User: The target is a site-specific integrase from Actinomycetes, possibly one domain of it, and the binder is a 90-residue minibinder. Here are the two sequences.
Target: MEERVQAFRVVLPSGTRYWTVVDADYVVVQEADRFLRETRLARGRAETTTKAYAEGVSLFLRWCEATGRDWKTAAREMGLFMLWLKWTPGRGGKRASVVVPGPGSKPVRQEIRVNKVVTAVRMFLLSAYKPTCTGGYT
Starting binder: MPARRVRFRIFKEDGRIRVEPVDAESEDAVVDVRVLKTGDPNIYKVILFFFNPNNEAHTIKVEYDVDDPSLEVTIDQYSDGTVRFSYTLQ

Here is the predicted structure of the unmutated complex.
Amino acid sequence: MEERVQAFRVVLPSGTRYWTVVDADYVVVQEADRFLRETRLARGRAETTTKAYAEGVSLFLRWCEATGRDWKTAAREMGLFMLWLKWTPGRGGKRASVVVPGPGSKPVRQEIRVNKVVTAVRMFLLSAYKPTCTGGYT
Amino acid sequence: MPARRVRFRIFKEDGRIRVEPVDAESEDAVVDVRVLKTGDPNIYKVILFFFNPNNEAHTIKVEYDVDDPSLEVTIDQYSDGTVRFSYTLQ
Repeated sequence: MEERVQAFRVVLPSGTRYWTVVDADYVVVQEADRFLRETRLARGRAETTTKAYAEGVSLFLRWCEATGRDWKTAAREMGLFMLWLKWTPGRGGKRASVVVPGPGSKPVRQEIRVNKVVTAVRMFLLSAYKPTCTGGYT
Repeated sequence: MPARRVRFRIFKEDGRIRVEPVDAESEDAVVDVRVLKTGDPNIYKVILFFFNPNNEAHTIKVEYDVDDPSLEVTIDQYSDGTVRFSYTLQ
């Protein structure tokens, strides 16, 4: 069983649920967690919104890992990420998802799904470019 | 010296993996627990999710073999946000 960067559901002591992002070793991706907690708790968005955003951010980070990119600078190549989303199976070439594109192949993700993922990633990147120290939030 | 030391016991009971605080000081320290299967039917990954004193999210991953005695996990949380853990079989 291959572990990957993934969305991870958290139930807070209040009973409130949100989704964060963990890496292959289940270590929290701090910038993603700050974004997702802010989205859920400060901006009042639904749990399902944080799930969709966490899934989108996870896909982006997987793309960065698969292509040797630093996610902090990868935004300049968003078009390549969109192409990767369109044609790369979600299960990463394991036994269940081996589909090789050829003439007449359909994309693995529809355009509306790609656009939703890209939106989530752009919101994450805007959040991550802000100063992360507490003194930066006035 | 850690700003907070908490302890949890991991064990199997009634076919389920249980995670319980050892004392009252530990009761609210872990926010969420996830138990995951591995490729070995006797070994489980136990993920403890918590926030450090600086309100930063952390996880601890411990593998538990159900053929072993209970496992006690100690989590030391420091004022600078550092988290360290250790575990012993009981």
How does the starting design sit on the target?

Reply: In the modelled complex, three neighbouring binder strands cover a mostly greasy patch of the target. On strand 3, V31 lies against target L12 and P13, D32 hydrogen-bonds to the backbone of V11, R34 rests on F8 with R9's like charge nearby, and L36 meets Y26. On strand 4, K45 forms a salt bridge with E3, I47 covers Y26, F49 sits against V10 and V28, and F51 against L12 and R37. On strand 5, the backbones of N55 and A57 hydrogen-bond to R37 and Q30, A57 also touches V28, and T59 hydrogen-bonds to the backbone of Y26. These structures and binding effects are all computed, not measured, and only experiments could confirm them. This design is the first baseline.

User: Take two strand 4 residues that face the target, I47 and F49. Does the I47P/F49H variant weaken or strengthen the association of the binder with the target?

Reply: Weakens it, and by a wide margin, in the predictions. The baseline stays. I47 covers target Y26, while F49 fills the space by V10 and V28. The model finds no reliable placement for the variant, so its new contacts can't be read. A likely reason is that proline cannot supply the backbone NH that a strand normally uses, while histidine is more polar than phenylalanine. The two effects can't be separated here.

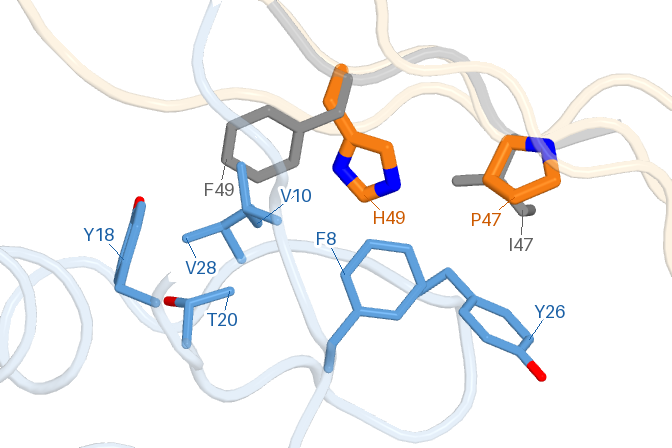
The I47P/F49H substitutions laid onto the earlier design's pose, with the old side chains gray, the new ones orange, and target residues F8, V10, Y18, T20, Y26 and V28 blue. Each close-up shows one of several predicted models, with close polar atoms joined by dashes; the discussion ignores those that don't recur across predictions.

User: How is the thermodynamic favourability of binding affected by D32K/E56D? D32 is on strand 3, E56 on strand 5.

Reply: It is predicted to go down sharply, so the baseline is unchanged. D32 hydrogen-bonds to the backbone of target V11, whereas E56 only grazes Q30. No dependable pose emerges for the variant. D32K is the more suspect half, perhaps because it swaps a negative charge for a positive one near the target's R9, but the pair was not split.

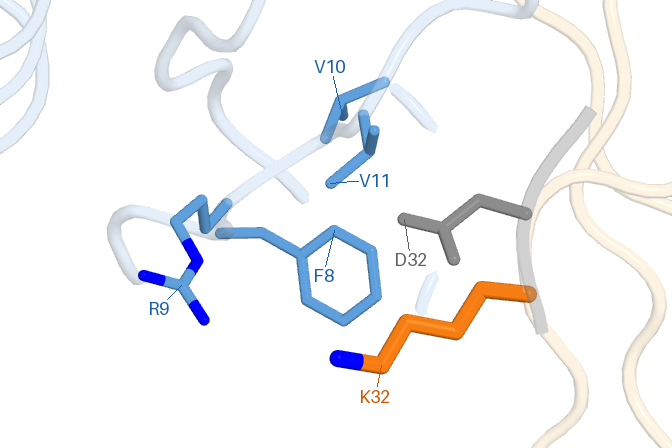
D32K in close-up, with target residues F8, R9, V10 and V11.

User: Now R34M/A57V. Is this variant a gain or a loss for binding, in your view?

Reply: Seemingly a loss, and a large one by the predictions; the baseline holds. R34 lies along target F8 and hydrogen-bonds to the backbone of R9. A57 touches V28, and its backbone hydrogen-bonds to Q30. The variant's pose is too uncertain to show what replaces these. Methionine can't offer arginine's hydrogen bonds, and valine is bulkier than alanine, so either change could plausibly hurt.

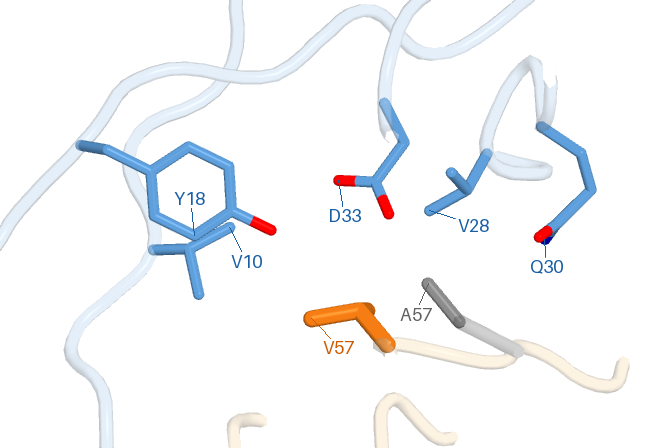
A57V in close-up, with target residues V10, Y18, V28, Q30 and D33.

User: Does the P21A/D32T variant weaken or strengthen the association?

Reply: Strengthens it, according to the predictions, and it becomes the new baseline. P21, on strand 2, has no steady contact with the target before or after. T32 keeps the hydrogen bond to the backbone of target V11 and also rests on F8. Nearby, the unchanged F49 now reaches F8 and T20. Threonine probably suits this spot because it is small and uncharged, with both a hydroxyl and a methyl group, though P21A might contribute too.

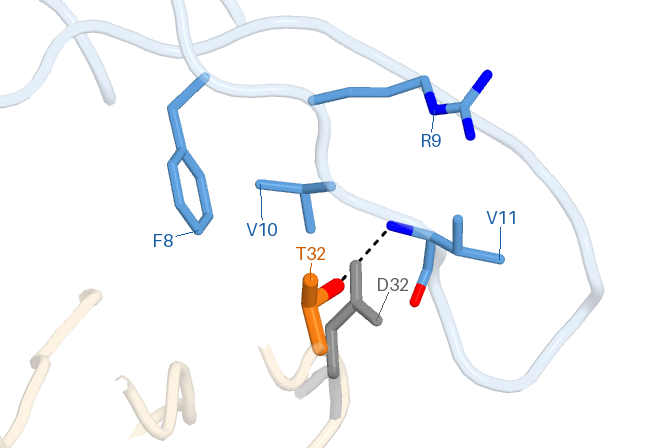
D32T in close-up, with target residues F8, R9, V10 and V11.

User: From that new baseline, how does L36T/A57D affect the predicted favourability of binding?

Reply: It goes down, by a large amount, and the baseline stays. L36 on strand 3 covers target Y26, and A57 on strand 5 sits against V28. The model can't place the variant with any confidence. Both substitutions put polarity where the baseline has a greasy side chain, and aspartate adds a charge, which may explain the drop. How much each contributes is unknown.

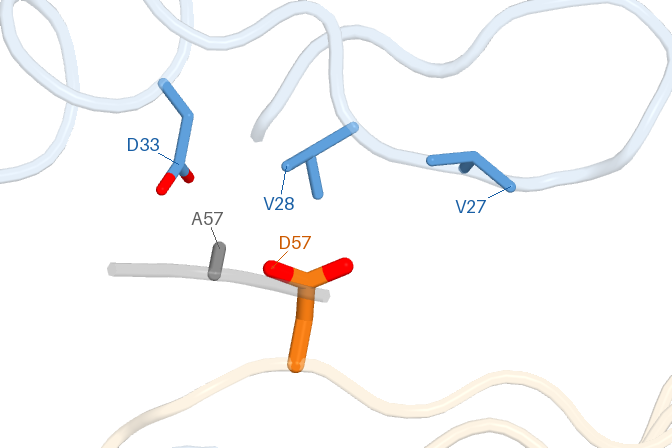
A57D in close-up, with target residues V27, V28 and D33.

User: What about F49Y/N55G: a gain or a loss for binding?

Reply: Seemingly a loss in the predictions, clear but not drastic. The baseline is kept. Y49 still lies against target F8, V10 and V28 and gains hydrogen bonds to Y18 and D33, but it gives up T20. G55 loses the backbone hydrogen bond that N55 makes to R37. The new bonds evidently don't make up for the whole change; glycine's flexibility in a strand may be part of the cost.

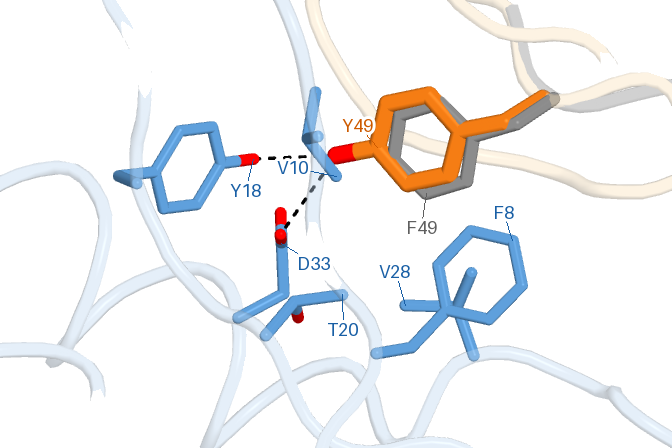
F49Y in close-up, with target residues F8, V10, Y18, T20, V28 and D33.

User: Does V31L/E56F weaken or strengthen the predicted association?

Reply: It weakens it, plainly though not severely, so the baseline remains. L31 keeps its contact with target P13 and adds V10. F56, like E56, stays at the margin, near Q30 and R37. Meanwhile the binder's K61 loses a salt bridge with D25. That loss may matter more than the extra greasy contact, but the model doesn't show which substitution causes it.

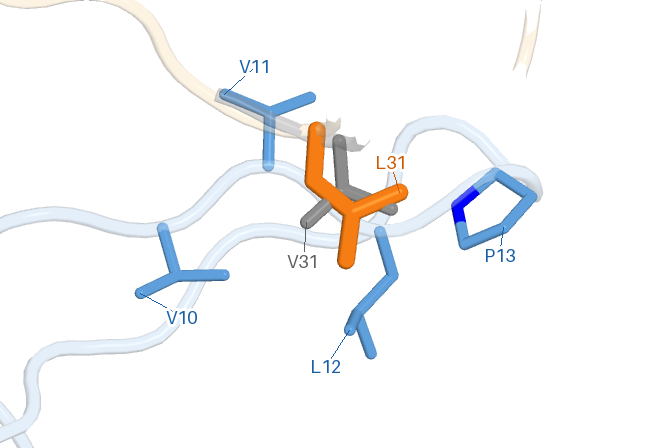
V31L in close-up, with target residues V10, V11, L12 and P13.

User: How is the favourability of binding affected by H58K/L89V?

Reply: It goes up in the predictions, and this variant becomes the baseline. The contacts don't explain why. On strand 5, K58 only brushes target V28, just as H58 does, and residue 89 on strand 7 has no steady contact with the target either way.

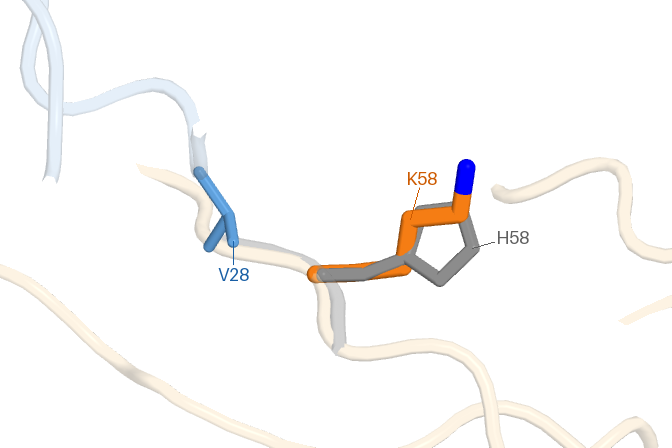
H58K in close-up, with target residue V28.

User: With that as the baseline, is F49Q/E56R a gain or a loss?

Reply: Seemingly a loss, and a heavy one by prediction. The baseline stands. F49 lies among target F8, V10 and V28, while E56 is only at the edge, by Q30. The variant has no pose worth reading. Glutamine is polar and lacks an aromatic ring, a poor match for that greasy pocket, although E56R is not ruled out as a contributor.

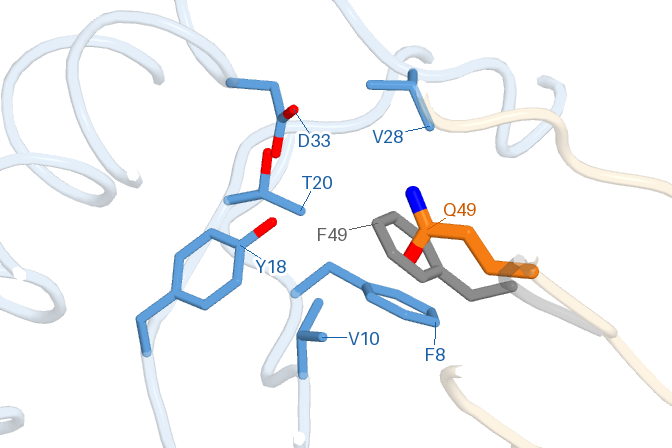
F49Q laid onto the earlier design's pose, with target residues F8, V10, Y18, T20, V28 and D33.

User: Does F51Y/A57L weaken or strengthen the association?

Reply: Weakens it greatly, the predictions say, and the baseline is unchanged. This time the pose is readable. Y51 keeps target L12 and R37 and gains a hydrogen bond to Y18. L57 keeps V28 and the backbone hydrogen bond to Q30, and adds D33. Around them, though, I47 loses F8, F49 trades V10 for V22, and K61 loses its salt bridge with D25. The larger leucine may be disturbing its neighbours, so added contacts at one residue can come at a cost elsewhere.

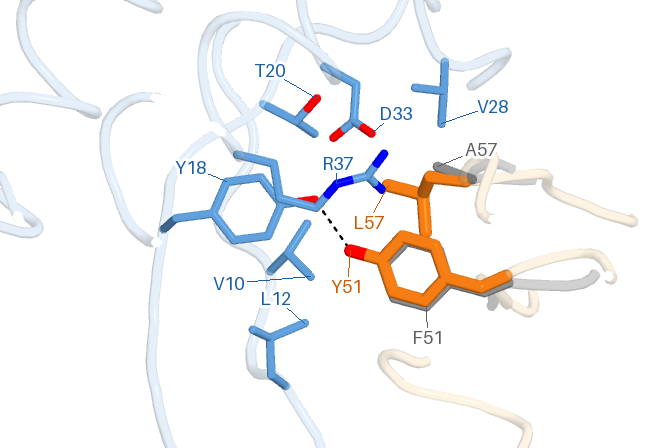
F51Y and A57L in close-up, with target residues V10, L12, Y18, T20, V28, D33 and R37.

User: And F51W/A57K: what happens to the favourability of binding?

Reply: It is expected to go down, again by a lot; the baseline stays. F51 rests on target L12 and R37, A57 on V28. The variant's placement is unreliable. Both new side chains are larger, and lysine brings a charge to a greasy contact, so crowding or polarity could be to blame.

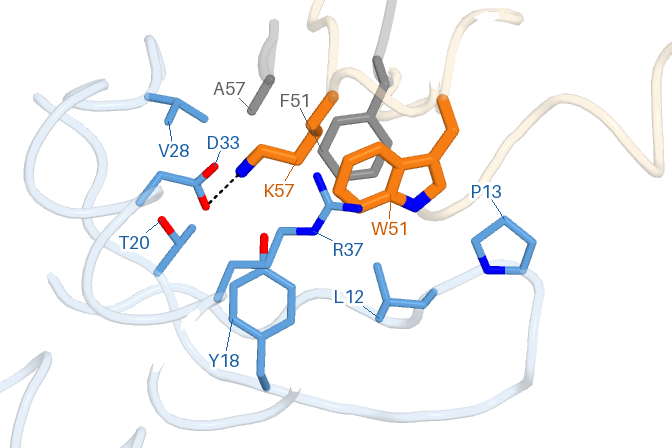
F51W and A57K in close-up, with target residues L12, P13, Y18, T20, V28, D33 and R37.

User: Would you call L36Q/T59S a gain or a loss?

Reply: Seemingly a loss, large in the predictions, and the baseline is retained. L36 covers target Y26. T59 hydrogen-bonds to the backbone of Y26 and also touches V28. No trustworthy pose is found for the variant. Serine keeps the hydroxyl but drops a methyl group, and glutamine puts a polar group in place of a greasy one; the second looks like the bigger change, though that is a guess.

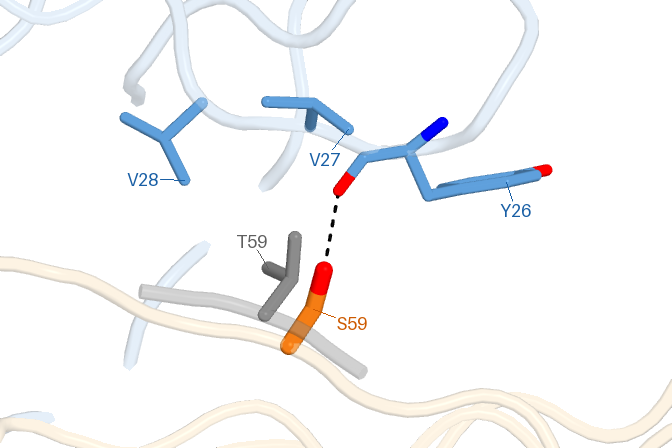
T59S in close-up, with target residues Y26, V27 and V28.

User: Does the F49N/N55H variant weaken or strengthen binding?

Reply: Weakens it, with a large predicted drop. The baseline remains. F49 gives the greasy contact with target F8, V10 and V28, and N55 gives a backbone hydrogen bond to R37. What the variant does instead can't be read from its uncertain pose. Asparagine is small and polar, so losing phenylalanine's bulk is a likely part of the cost.

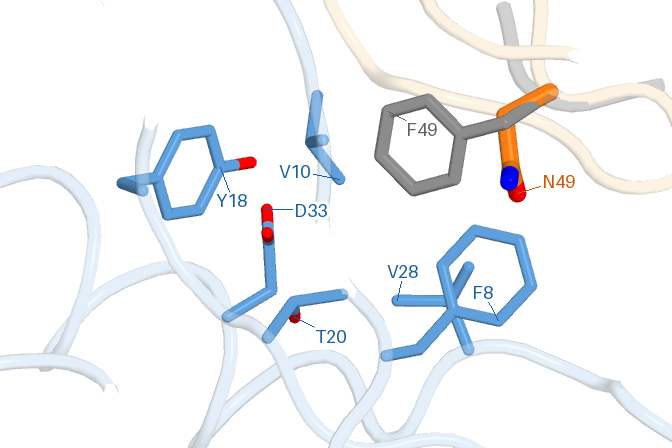
F49N laid onto the earlier design's pose, with target residues F8, V10, Y18, T20, V28 and D33.

User: How does L36W/F51W affect the favourability of binding?

Reply: It goes down steeply in the predictions, so the baseline holds. Yet the contacts themselves look richer: W36 reaches target M1 as well as Y26, and W51 adds Y18 to L12 and R37. They don't explain the drop. Two bulky rings may strain the fit, but that is only an inference.

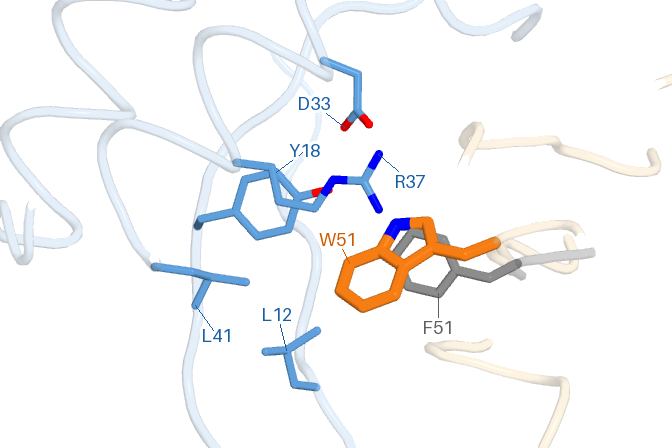
F51W in close-up, with target residues L12, Y18, D33, R37 and L41.

User: V66T/Y87T lies away from the interface, in a loop and on strand 7. Gain or loss?

Reply: Seemingly a gain, by prediction, and it becomes the baseline. Neither position has a steady contact with the target before or after, so the interface offers no reason. An effect on the binder's own fold is possible, but nothing here shows it.

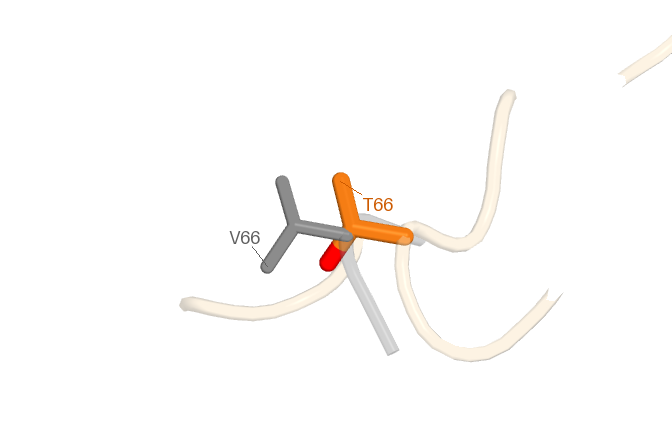
V66T in close-up, where no target residue is close enough to be drawn.

User: Against this baseline, does L36V/K61V weaken or strengthen the association?

Reply: Neither, as far as the predictions can tell, so the baseline is kept. V36 now only skims target E3 and Y26, where L36 has a firmer contact with Y26. V61 grazes D25 and Y26, where K61 merely grazes D25. Valine is smaller than leucine but still greasy, which may be why so little changes.

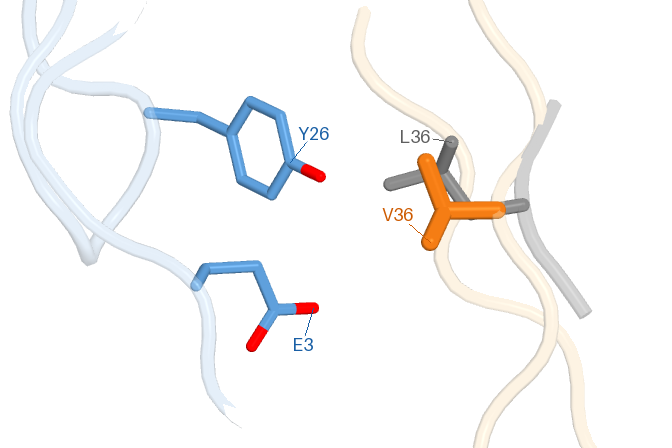
L36V in close-up, with target residues E3 and Y26.

User: How is the favourability affected by R34K/F49Y?

Reply: It goes down markedly in the predictions, and the baseline stays. R34 lies along target F8, and F49 touches F8, V10, T20 and V28. The variant has no confident placement. Lysine keeps the positive charge but not arginine's broad, flat head group, and tyrosine adds a polar hydroxyl; either might matter.

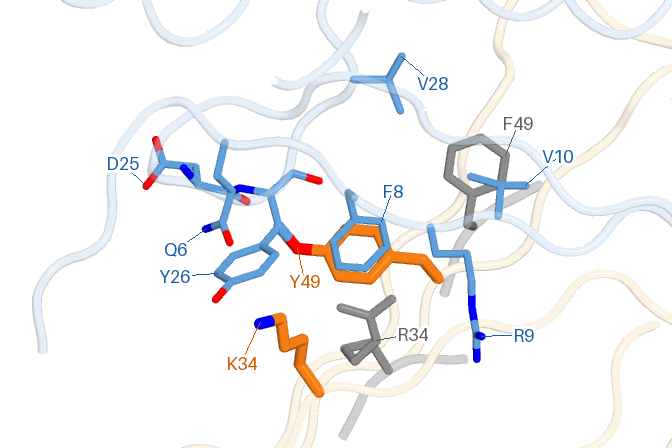
R34K and F49Y in close-up, with target residues Q6, F8, R9, V10, D25, Y26 and V28.

User: And A57L/K61F, both on strand 5: gain or loss?

Reply: Seemingly a loss, and a big one in the predictions. The baseline is kept. L57 again touches target V28 and D33 and keeps the backbone hydrogen bond to Q30, and F61 now rests on D25 and Y26. But T32 loses its hydrogen bond to the backbone of V11, I47 loses F8 and F49 loses V10. The last two losses also appear in F51Y/A57L, which points to leucine's size at 57 without proving it.

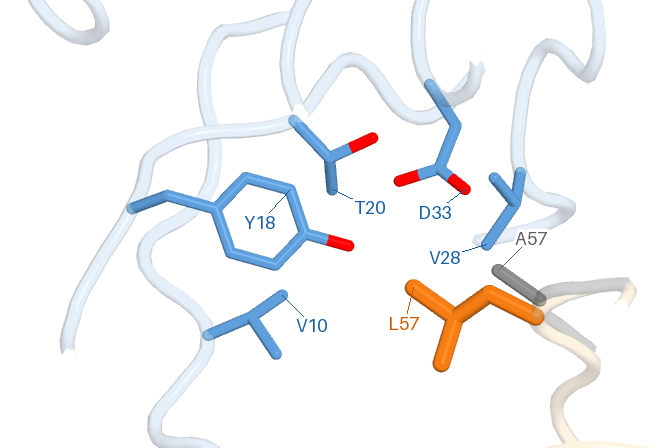
A57L in close-up, with target residues V10, Y18, T20, V28 and D33.

User: Which design is best overall, then?

Reply: The one carrying P21A/D32T, H58K/L89V and V66T/Y87T together. It is predicted to bind far better than the starting design, with a confidently modelled interface.
Final binder: MPARRVRFRIFKEDGRIRVEAVDAESEDAVVTVRVLKTGDPNIYKVILFFFNPNNEAKTIKVEYDTDDPSLEVTIDQYSDGTVRFSTTVQ

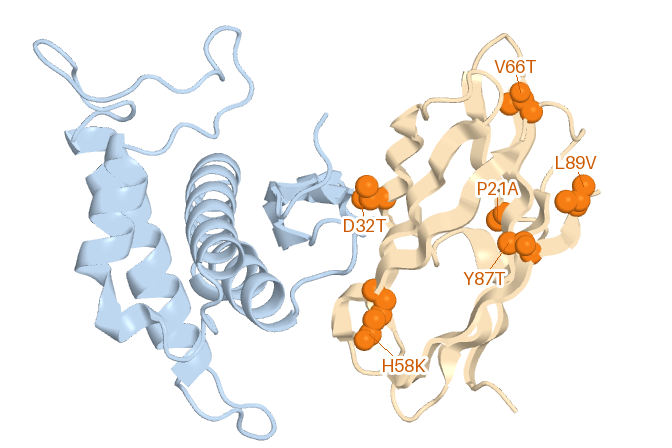
The whole final complex, with the target pale blue, the binder pale orange, and the side chains that differ from the start shown as orange spheres.

User: What does this target want from a binder?

Reply: The predictions favor a greasy, closely fitted centre with hydrogen bonds around it. Position 49 needs phenylalanine against target F8, V10, T20 and V28: every variant with histidine, glutamine, asparagine or tyrosine there ranks lower, though always alongside a second substitution. Position 57 favors small alanine, since valine, leucine, aspartate and lysine all appear only in much weaker variants. Phenylalanine at 51 suits L12 and R37 better than tyrosine or tryptophan seem to.

At 36, facing Y26, a mid-sized greasy side chain looks best: valine is tolerated, while threonine, glutamine and tryptophan come with large losses. At 32, a small side chain that can hydrogen-bond to V11's backbone and touch F8 is favored, and lysine is best avoided. Keep arginine at 34, and be wary of changing N55, whose backbone bonds to R37. K45, opposite E3, is never varied, so its value is only inferred from its salt bridge.

Two cautions follow. Extra contacts don't guarantee a better prediction, as the tryptophan and leucine variants show. And some gains come with substitutions that barely meet the target or don't touch it at all, for reasons the contacts leave open.